User: The target is a DUF6894 domain-containing protein from Microvirga: MPLYFLHIRNGDKLEIDPDGMELPDQDAALIEALKVARELLDEVADLGRDAVIEIADGTGETVLTVPFSDAVRPH
The starting design is a 75-residue minibinder: EALIAFYRRQAIAFLAKDPEAQRVLREGIKDTQAIPRRVFRRLKNSMLENGLFKDSPDDIASLYFSFRSEFRKLQ

A model of the two together, with the target as the first chain:
Amino acid sequence: MPLYFLHIRNGDKLEIDPDGMELPDQDAALIEALKVARELLDEVADLGRDAVIEIADGTGETVLTVPFSDAVRPH
Amino acid sequence: EALIAFYRRQAIAFLAKDPEAQRVLREGIKDTQAIPRRVFRRLKNSMLENGLFKDSPDDIASLYFSFRSEFRKLQ
């Protein structure tokens, strides 16, 4: 399975995913990134509004960027 | 750097002694959503109760990656 890194950017700071995750495709990586974003929002309600997950593949290329706002469920 | 090493040590100690963490490690991961969230929350709350953690957006991301890294080493 391809390796994807779910780096977390909050403003100017980039928190590097040191290990990555083996996921079957980019759709799975997107789903996983939304789960991570939701879990962190549940733990810290005031996470930066501009925070995103930068999903990189094994070459280091960013293939998707997922705003934490996409994980917010106001309902 | 010193903060990351501190969070890793806290995760190692917690995973070695917490009964719920130990049960999860023995059984393996089938429900990744429930398992990481519940054990991670227990770690965070334990550290909060002991004055070892502040709820902040930057620190929660660092703690999460430290926890995930150490949890994976034990799988």
């Amino acid at each position: 399975m391809p390796l994807y890194f779910l780096h977390i950017r909050n403003g100017d700071k980039l928190e590097i995913d040191p290990d990555g995750m083996e996921l079957p495709d980019q759709d799975a990586a997107l789903i996983e990134a939304l789960k991570v974003a939701r879990e962190l929002l549940d733990e810290v309600a005031d996470l930066g509004r501009d925070a995103v997950i930068e999903i990189a593949d094994g070459t280091g290329e960013t293939v998707l960027t997922v705003p934490f706002s996409d994980a917010v469920r106001p309902h | 750097e010193a903060l990351i090493a501190f969070y890793r040590r806290q995760a190692i100690a917690f995973l070695a002694k917490d009964p719920e963490a130990q049960r999860v490690l023995r059984e393996g991961i089938k429900d990744t959503q429930a398992i990481p969230r519940r054990v991670f929350r227990r770690l965070k709350n334990s550290m909060l109760e002991n004055g070892l953690f502040k709820d902040s957006p930057d620190d929660i991301a660092s703690l999460y990656f430290s926890f995930r890294s150490e949890f994976r080493k034990l799988q």
How does it sit on the target?

Model: Binder helix 3 lies along an acidic target helix bearing E39, D42 and E43. Binder helix 4 covers the target's hydrophobic I8, V36, L40 and V44 and reaches its loop around D17. All structures and outcomes here are computed, with nothing measured in a lab.

User: What does A61I+F65Y do? Both old side chains touch target I8 and E15, and F65 also meets target I16, D17 and P18.

Model: The pair is strongly favored by the calculation and becomes the current lead. I61 keeps the same partners, while Y65 hydrogen-bonds to the target backbone at L6 and I8. Fuller packing or the new bonds could explain the gain; this trial cannot separate them.

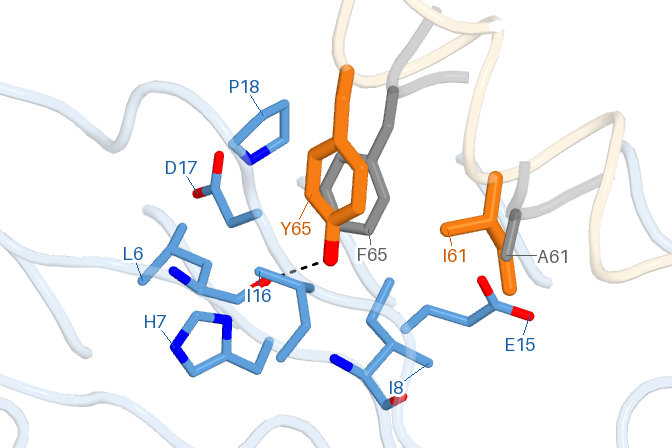
A61I+F65Y near target L6, I8 and E15, with old side chains gray, new ones orange and target residues blue. In every panel, a dashed line is a polar contact in that particular model; a bond that most other predictions lack is treated as absent in the text.

User: Binder Y64 rests against target V36, E39 and L40. How does Y64M fare?

Model: It comes out far behind in the prediction. Methionine retains only L40, and neighboring contacts shift. The broad ring probably covers this helix face better than a thin, flexible chain.

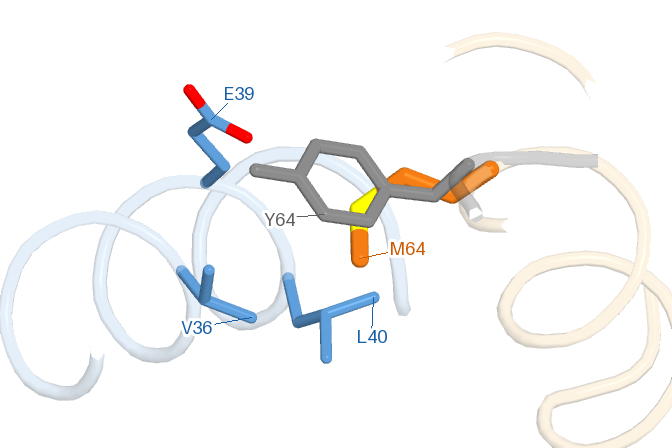
Y64M beside target V36, E39 and L40.

User: And P36H, where proline only grazes target E39?

Model: This mutation is predicted to be helpful and joins the current lead. H36 hydrogen-bonds to E39. That bond may explain the gain, though removing proline could also steady helix 3.

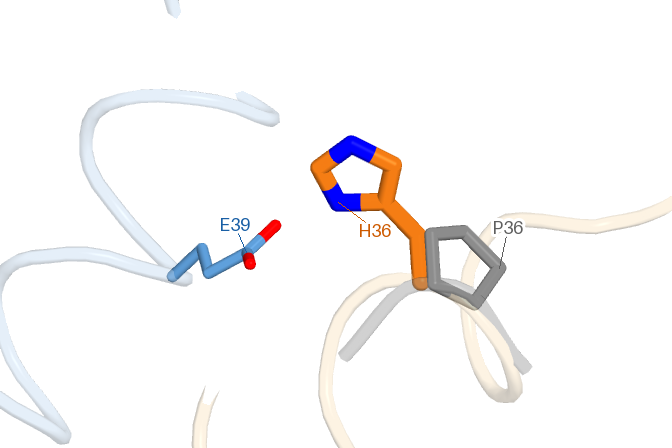
P36H beside target E39.

User: Binder R68 forms a salt bridge with target D17 and touches M21, while binder S69 hydrogen-bonds to target D19. What about R68A+S69N?

Model: The variant is expected to be a much weaker binder than the current lead. A68 has no lasting contact, and N69 merely rests against D19. Losing both polar links to the acidic loop is the likely cost.

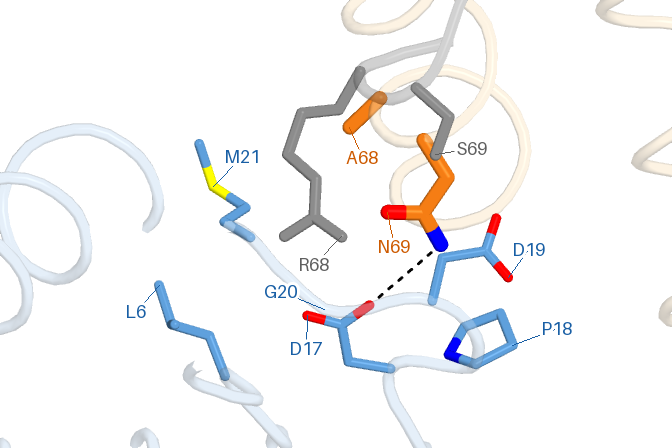
R68A+S69N near target D17, D19 and M21.

User: What happens with R37A? The arginine touches target E39 and pairs with D42, close to target R38.

Model: It comes out ahead in the prediction and is carried forward. A37 still touches E39. Relieving repulsion from R38, along with alanine's preference for helices, may outweigh the lost salt bridge.

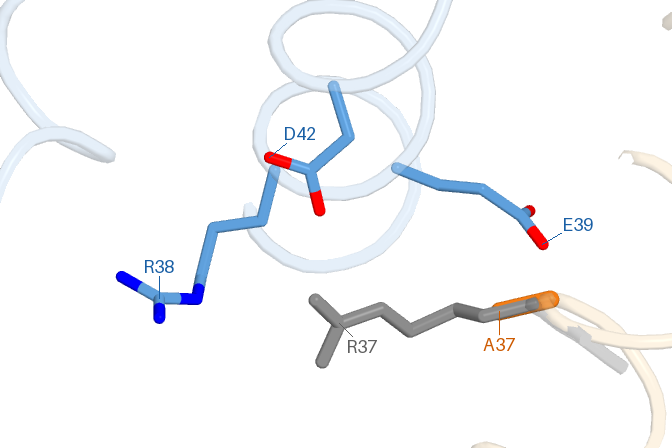
R37A beside target R38, E39 and D42.

User: How about Q33T+H36F? Binder Q33 leans on target K35, and H36 bonds to target E39.

Model: This pair is expected to hurt considerably. Both replacements only skim those partners, and binder A37 loses its contact with E39. Threonine may be too short, and phenylalanine cannot supply histidine's hydrogen bond.

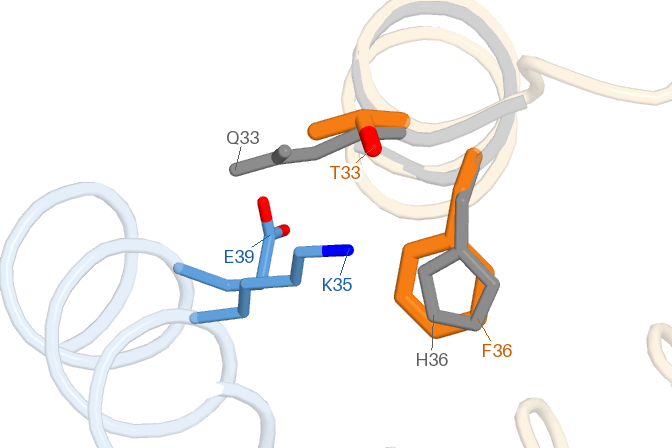
Q33T+H36F near target K35 and E39.

User: Q33A+F40Y changes that same neighbor of target K35, plus the ring lying on target E43. What is the result?

Model: It is heavily disfavored by the calculation. A33 makes only glancing contact with target K35 and E39, while Y40 stays on E43. Lost glutamine packing or a poorly accommodated hydroxyl could be responsible.

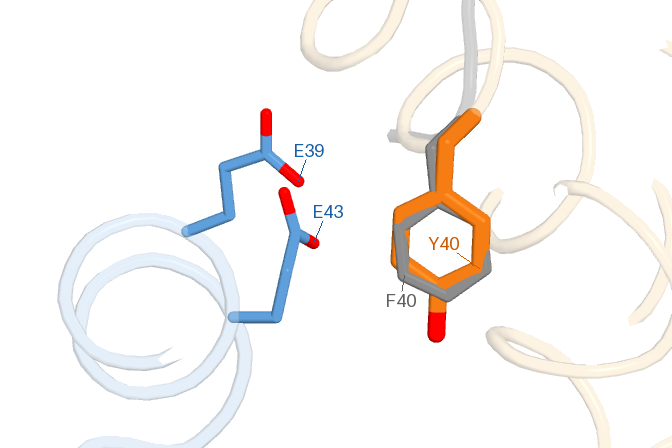
F40Y beside target E39 and E43.

User: And H36Y+P57V? The histidine bonds to target E39, and the proline sits against target V44 and D46.

Model: The prediction puts it far behind the current lead. Y36 touches E39 without the hydrogen bond, and V57 adds target L47. The missing bond may matter, as may losing proline's rigidity near the start of helix 4.

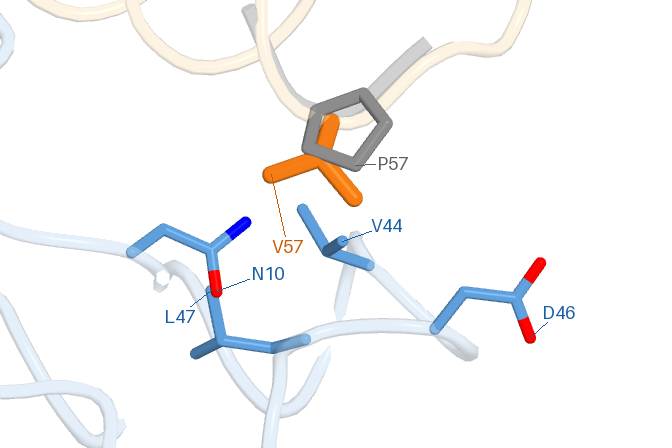
P57V near target V44, D46 and L47.

User: Binder A37 touches target E39, and D58 pairs with target K13 near the like-charged E15. What does A37Y+D58N do?

Model: It is predicted to be very harmful. Y37 hydrogen-bonds to target E43, but binder R41 loses its salt bridge there and binder K44 its backbone bond. N58 also gives up the K13 salt bridge. The bulky tyrosine may displace better partners of E43.

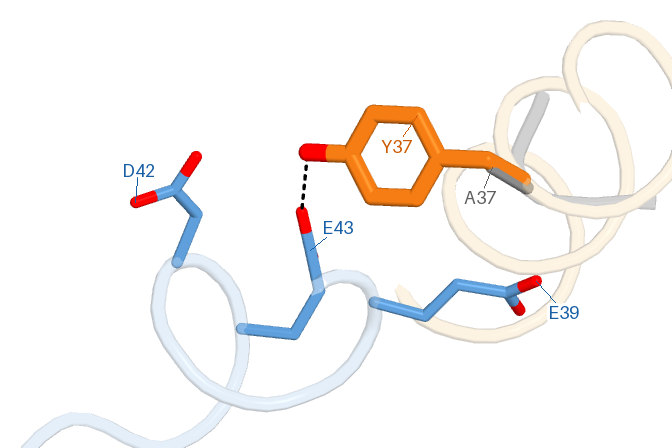
A37Y beside target E39, D42 and E43.

User: What about Q33E+I60M+R68K? On the target, Q33 meets K35, I60 meets V44, and R68 holds D17 and M21.

Model: A much weaker binder is expected. E33 and M60 keep their partners, but K68 turns to target E32, and binder Y65 loses part of its hold. Abandoning D17 is a plausible cause, though the other mutations may contribute.

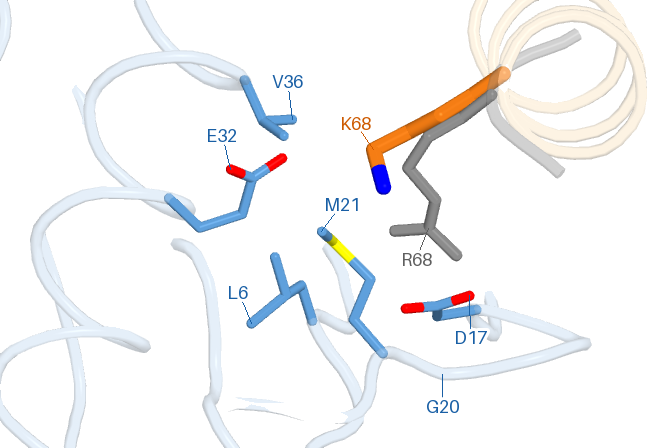
R68K near target D17, M21 and E32.

User: How does D58S fare alone, given the aspartate's position between target K13 and E15?

Model: It is predicted to be harmless but no improvement, so the current lead stays. S58 hydrogen-bonds to E15. That bond and reduced repulsion may offset the lost salt bridge to K13.

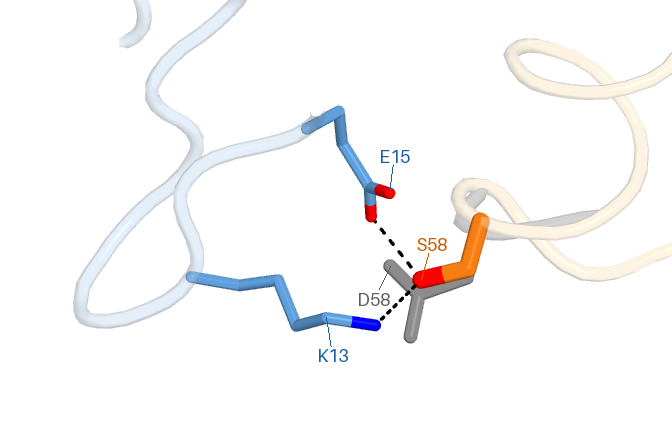
D58S beside target K13 and E15.

User: And D58K+I61V+R68N? These positions meet target K13 and E15, I8 and E15, and D17 and M21, respectively.

Model: The combination is disfavored by the calculation. K58 touches only E15, V61 keeps its partners with less bulk, and N68 has no stable contact. The lost salt bridges or thinner packing could account for it.

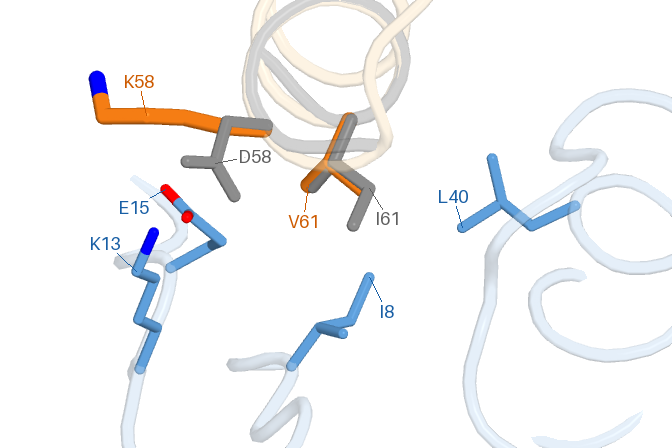
D58K+I61V near target I8, K13 and E15.

User: Binder K44 lies against target E43, pairing with its charge and bonding to its backbone. What does K44R do?

Model: It is expected to hurt. R44 keeps both polar links but loses the close packing. Lysine may simply fit better, although the contacts explain little here.

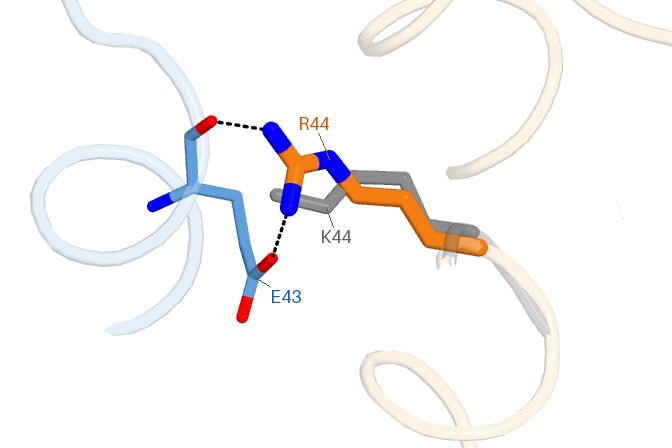
K44R beside target E43.

User: What about H36K+A37K+F40K, where H36 and A37 meet target E39 and F40 covers target E43?

Model: It falls far behind in the prediction. K36 and K37 find no steady partner, K40 hardly reaches the target, and binder R41 loses E43. This acidic helix apparently needs fit as well as charge, and clustered lysines may repel one another.

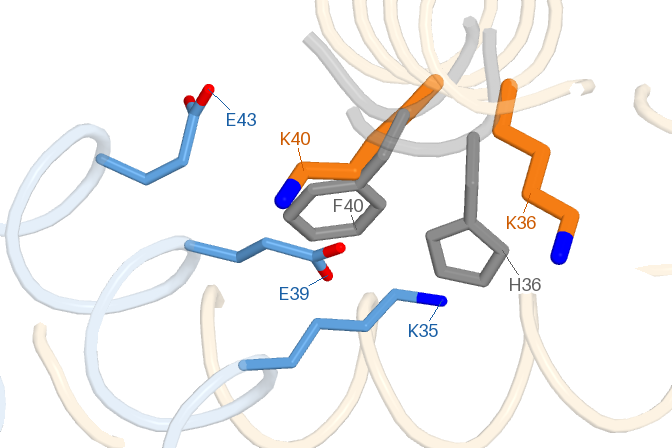
H36K+F40K near target K35, E39 and E43.

User: Binder R8, on helix 1, forms a salt bridge with target D19, as R41 does with target E43. How does R8N+R41I fare?

Model: The calculation strongly disfavors it. N8 loses contact, and I41 touches E43 without pairing with its charge. Probably at least one of these salt bridges matters.

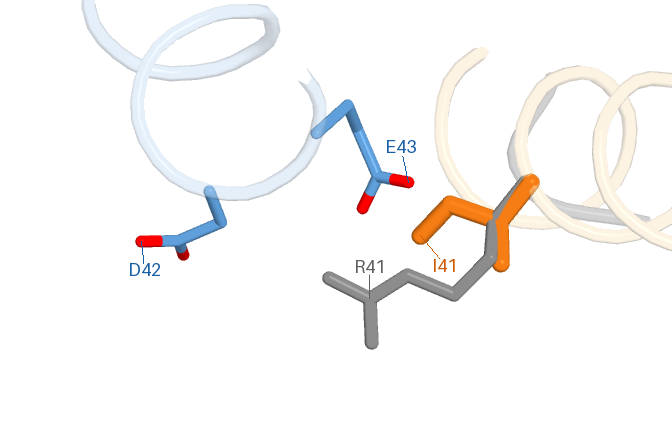
R41I beside target D42 and E43.

User: And E1S+D58S+Y65F? E1 has no steady contact, D58 sits by target K13 and E15, and Y65 bonds to the target backbone at L6 and I8.

Model: This variant is expected to be a stronger binder and becomes the current lead. S1 stays unengaged, while S58 hydrogen-bonds to both K13 and E15. F65 loses the backbone bonds but still covers target I8, I16, D17 and P18. The hydroxyl therefore seems dispensable here, though no single mutation can take the credit.

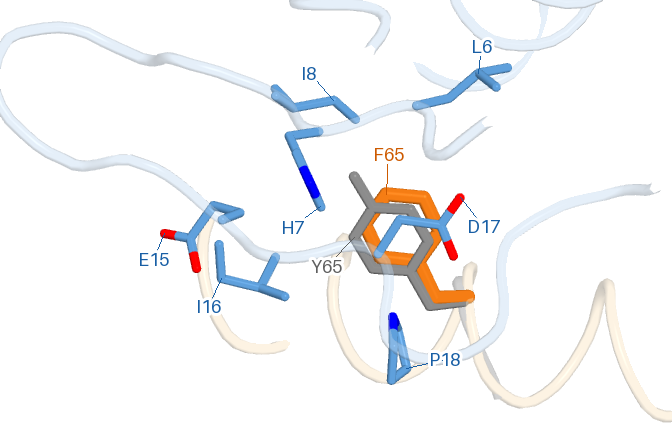
Y65F near target L6, I8, I16, D17 and P18.

User: What happens with Y64L+F65R+R68K? Y64 covers target V36, E39 and L40, F65 covers target I8 and the loop, and R68 pairs with target D17.

Model: It is predicted to be severely harmful. The model cannot place the binder reliably, so new contacts are unknown. Removing both rings and putting a charge against a hydrophobic patch may undo the center of the interface.

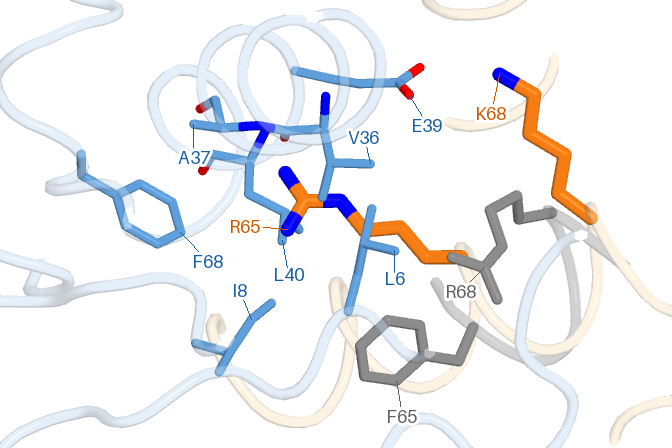
F65R+R68K, with the variant laid onto the earlier design's pose, near target L6, I8, V36 and L40.

User: How about R68E alone, at the position holding target D17 and M21?

Model: It comes out behind in the prediction. E68 keeps M21 but loses the salt bridge and lies near target E32. A negative charge probably suits these acidic surroundings poorly.

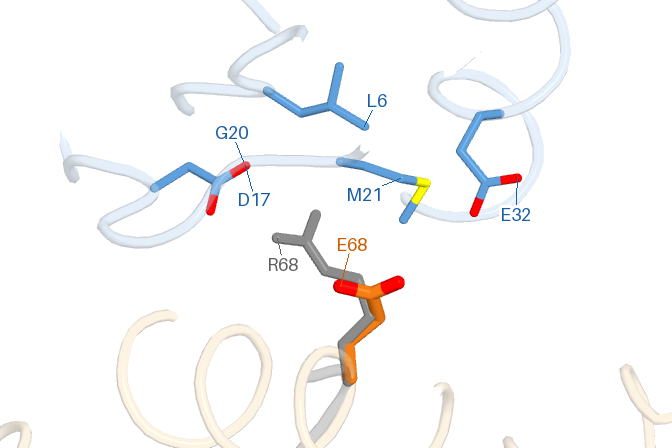
R68E near target D17, M21 and E32.

User: Binder R72 also rests on target M21. What does R72I do?

Model: The prediction is about level, and the current lead stays. I72 still touches M21, suggesting that this contact needs no charge.

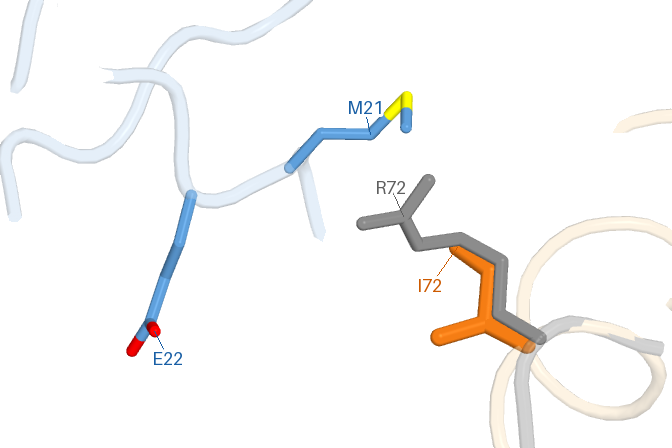
R72I beside target M21 and E22.

User: Which design is best overall?

Model: The one carrying E1S+P36H+R37A+D58S+A61I, with position 65 back to phenylalanine, comes out far ahead of the start in the prediction.
Its sequence is: SALIAFYRRQAIAFLAKDPEAQRVLREGIKDTQAIHARVFRRLKNSMLENGLFKDSPSDIISLYFSFRSEFRKLQ

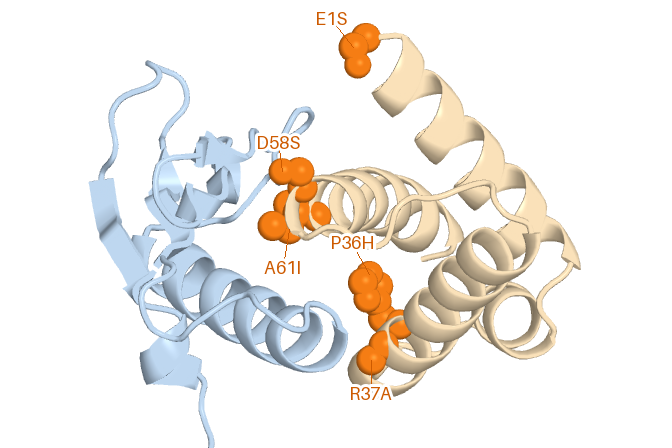
The final complex, with the target pale blue, the binder pale orange and side chains that differ from the start as orange spheres.

User: What does this target want from a binder?

Model: On binder helix 4, the predictions favor a hydrophobic center: I61 and an aromatic residue at 65 over target I8, and Y64 across target V36 and L40. Around it they favor R68 paired with target D17, while the lead also uses R8 and S69 to hold target D19. Position 58 accepts serine or aspartate, and 72 accepts arginine or isoleucine.

On helix 3, they favor a hydrogen-bonding H36 and a small A37 by target E39, Q33 against target K35, and F40, R41 and K44 around target E43. Support for binder positions 8, 33, 40, 41, 61, 65 and 69 comes only from combined mutations, so it is less certain.

The predictions argue against replacing the central rings, putting an acid at 68, swapping K44 for arginine, or crowding helix 3 with extra rings or lysines.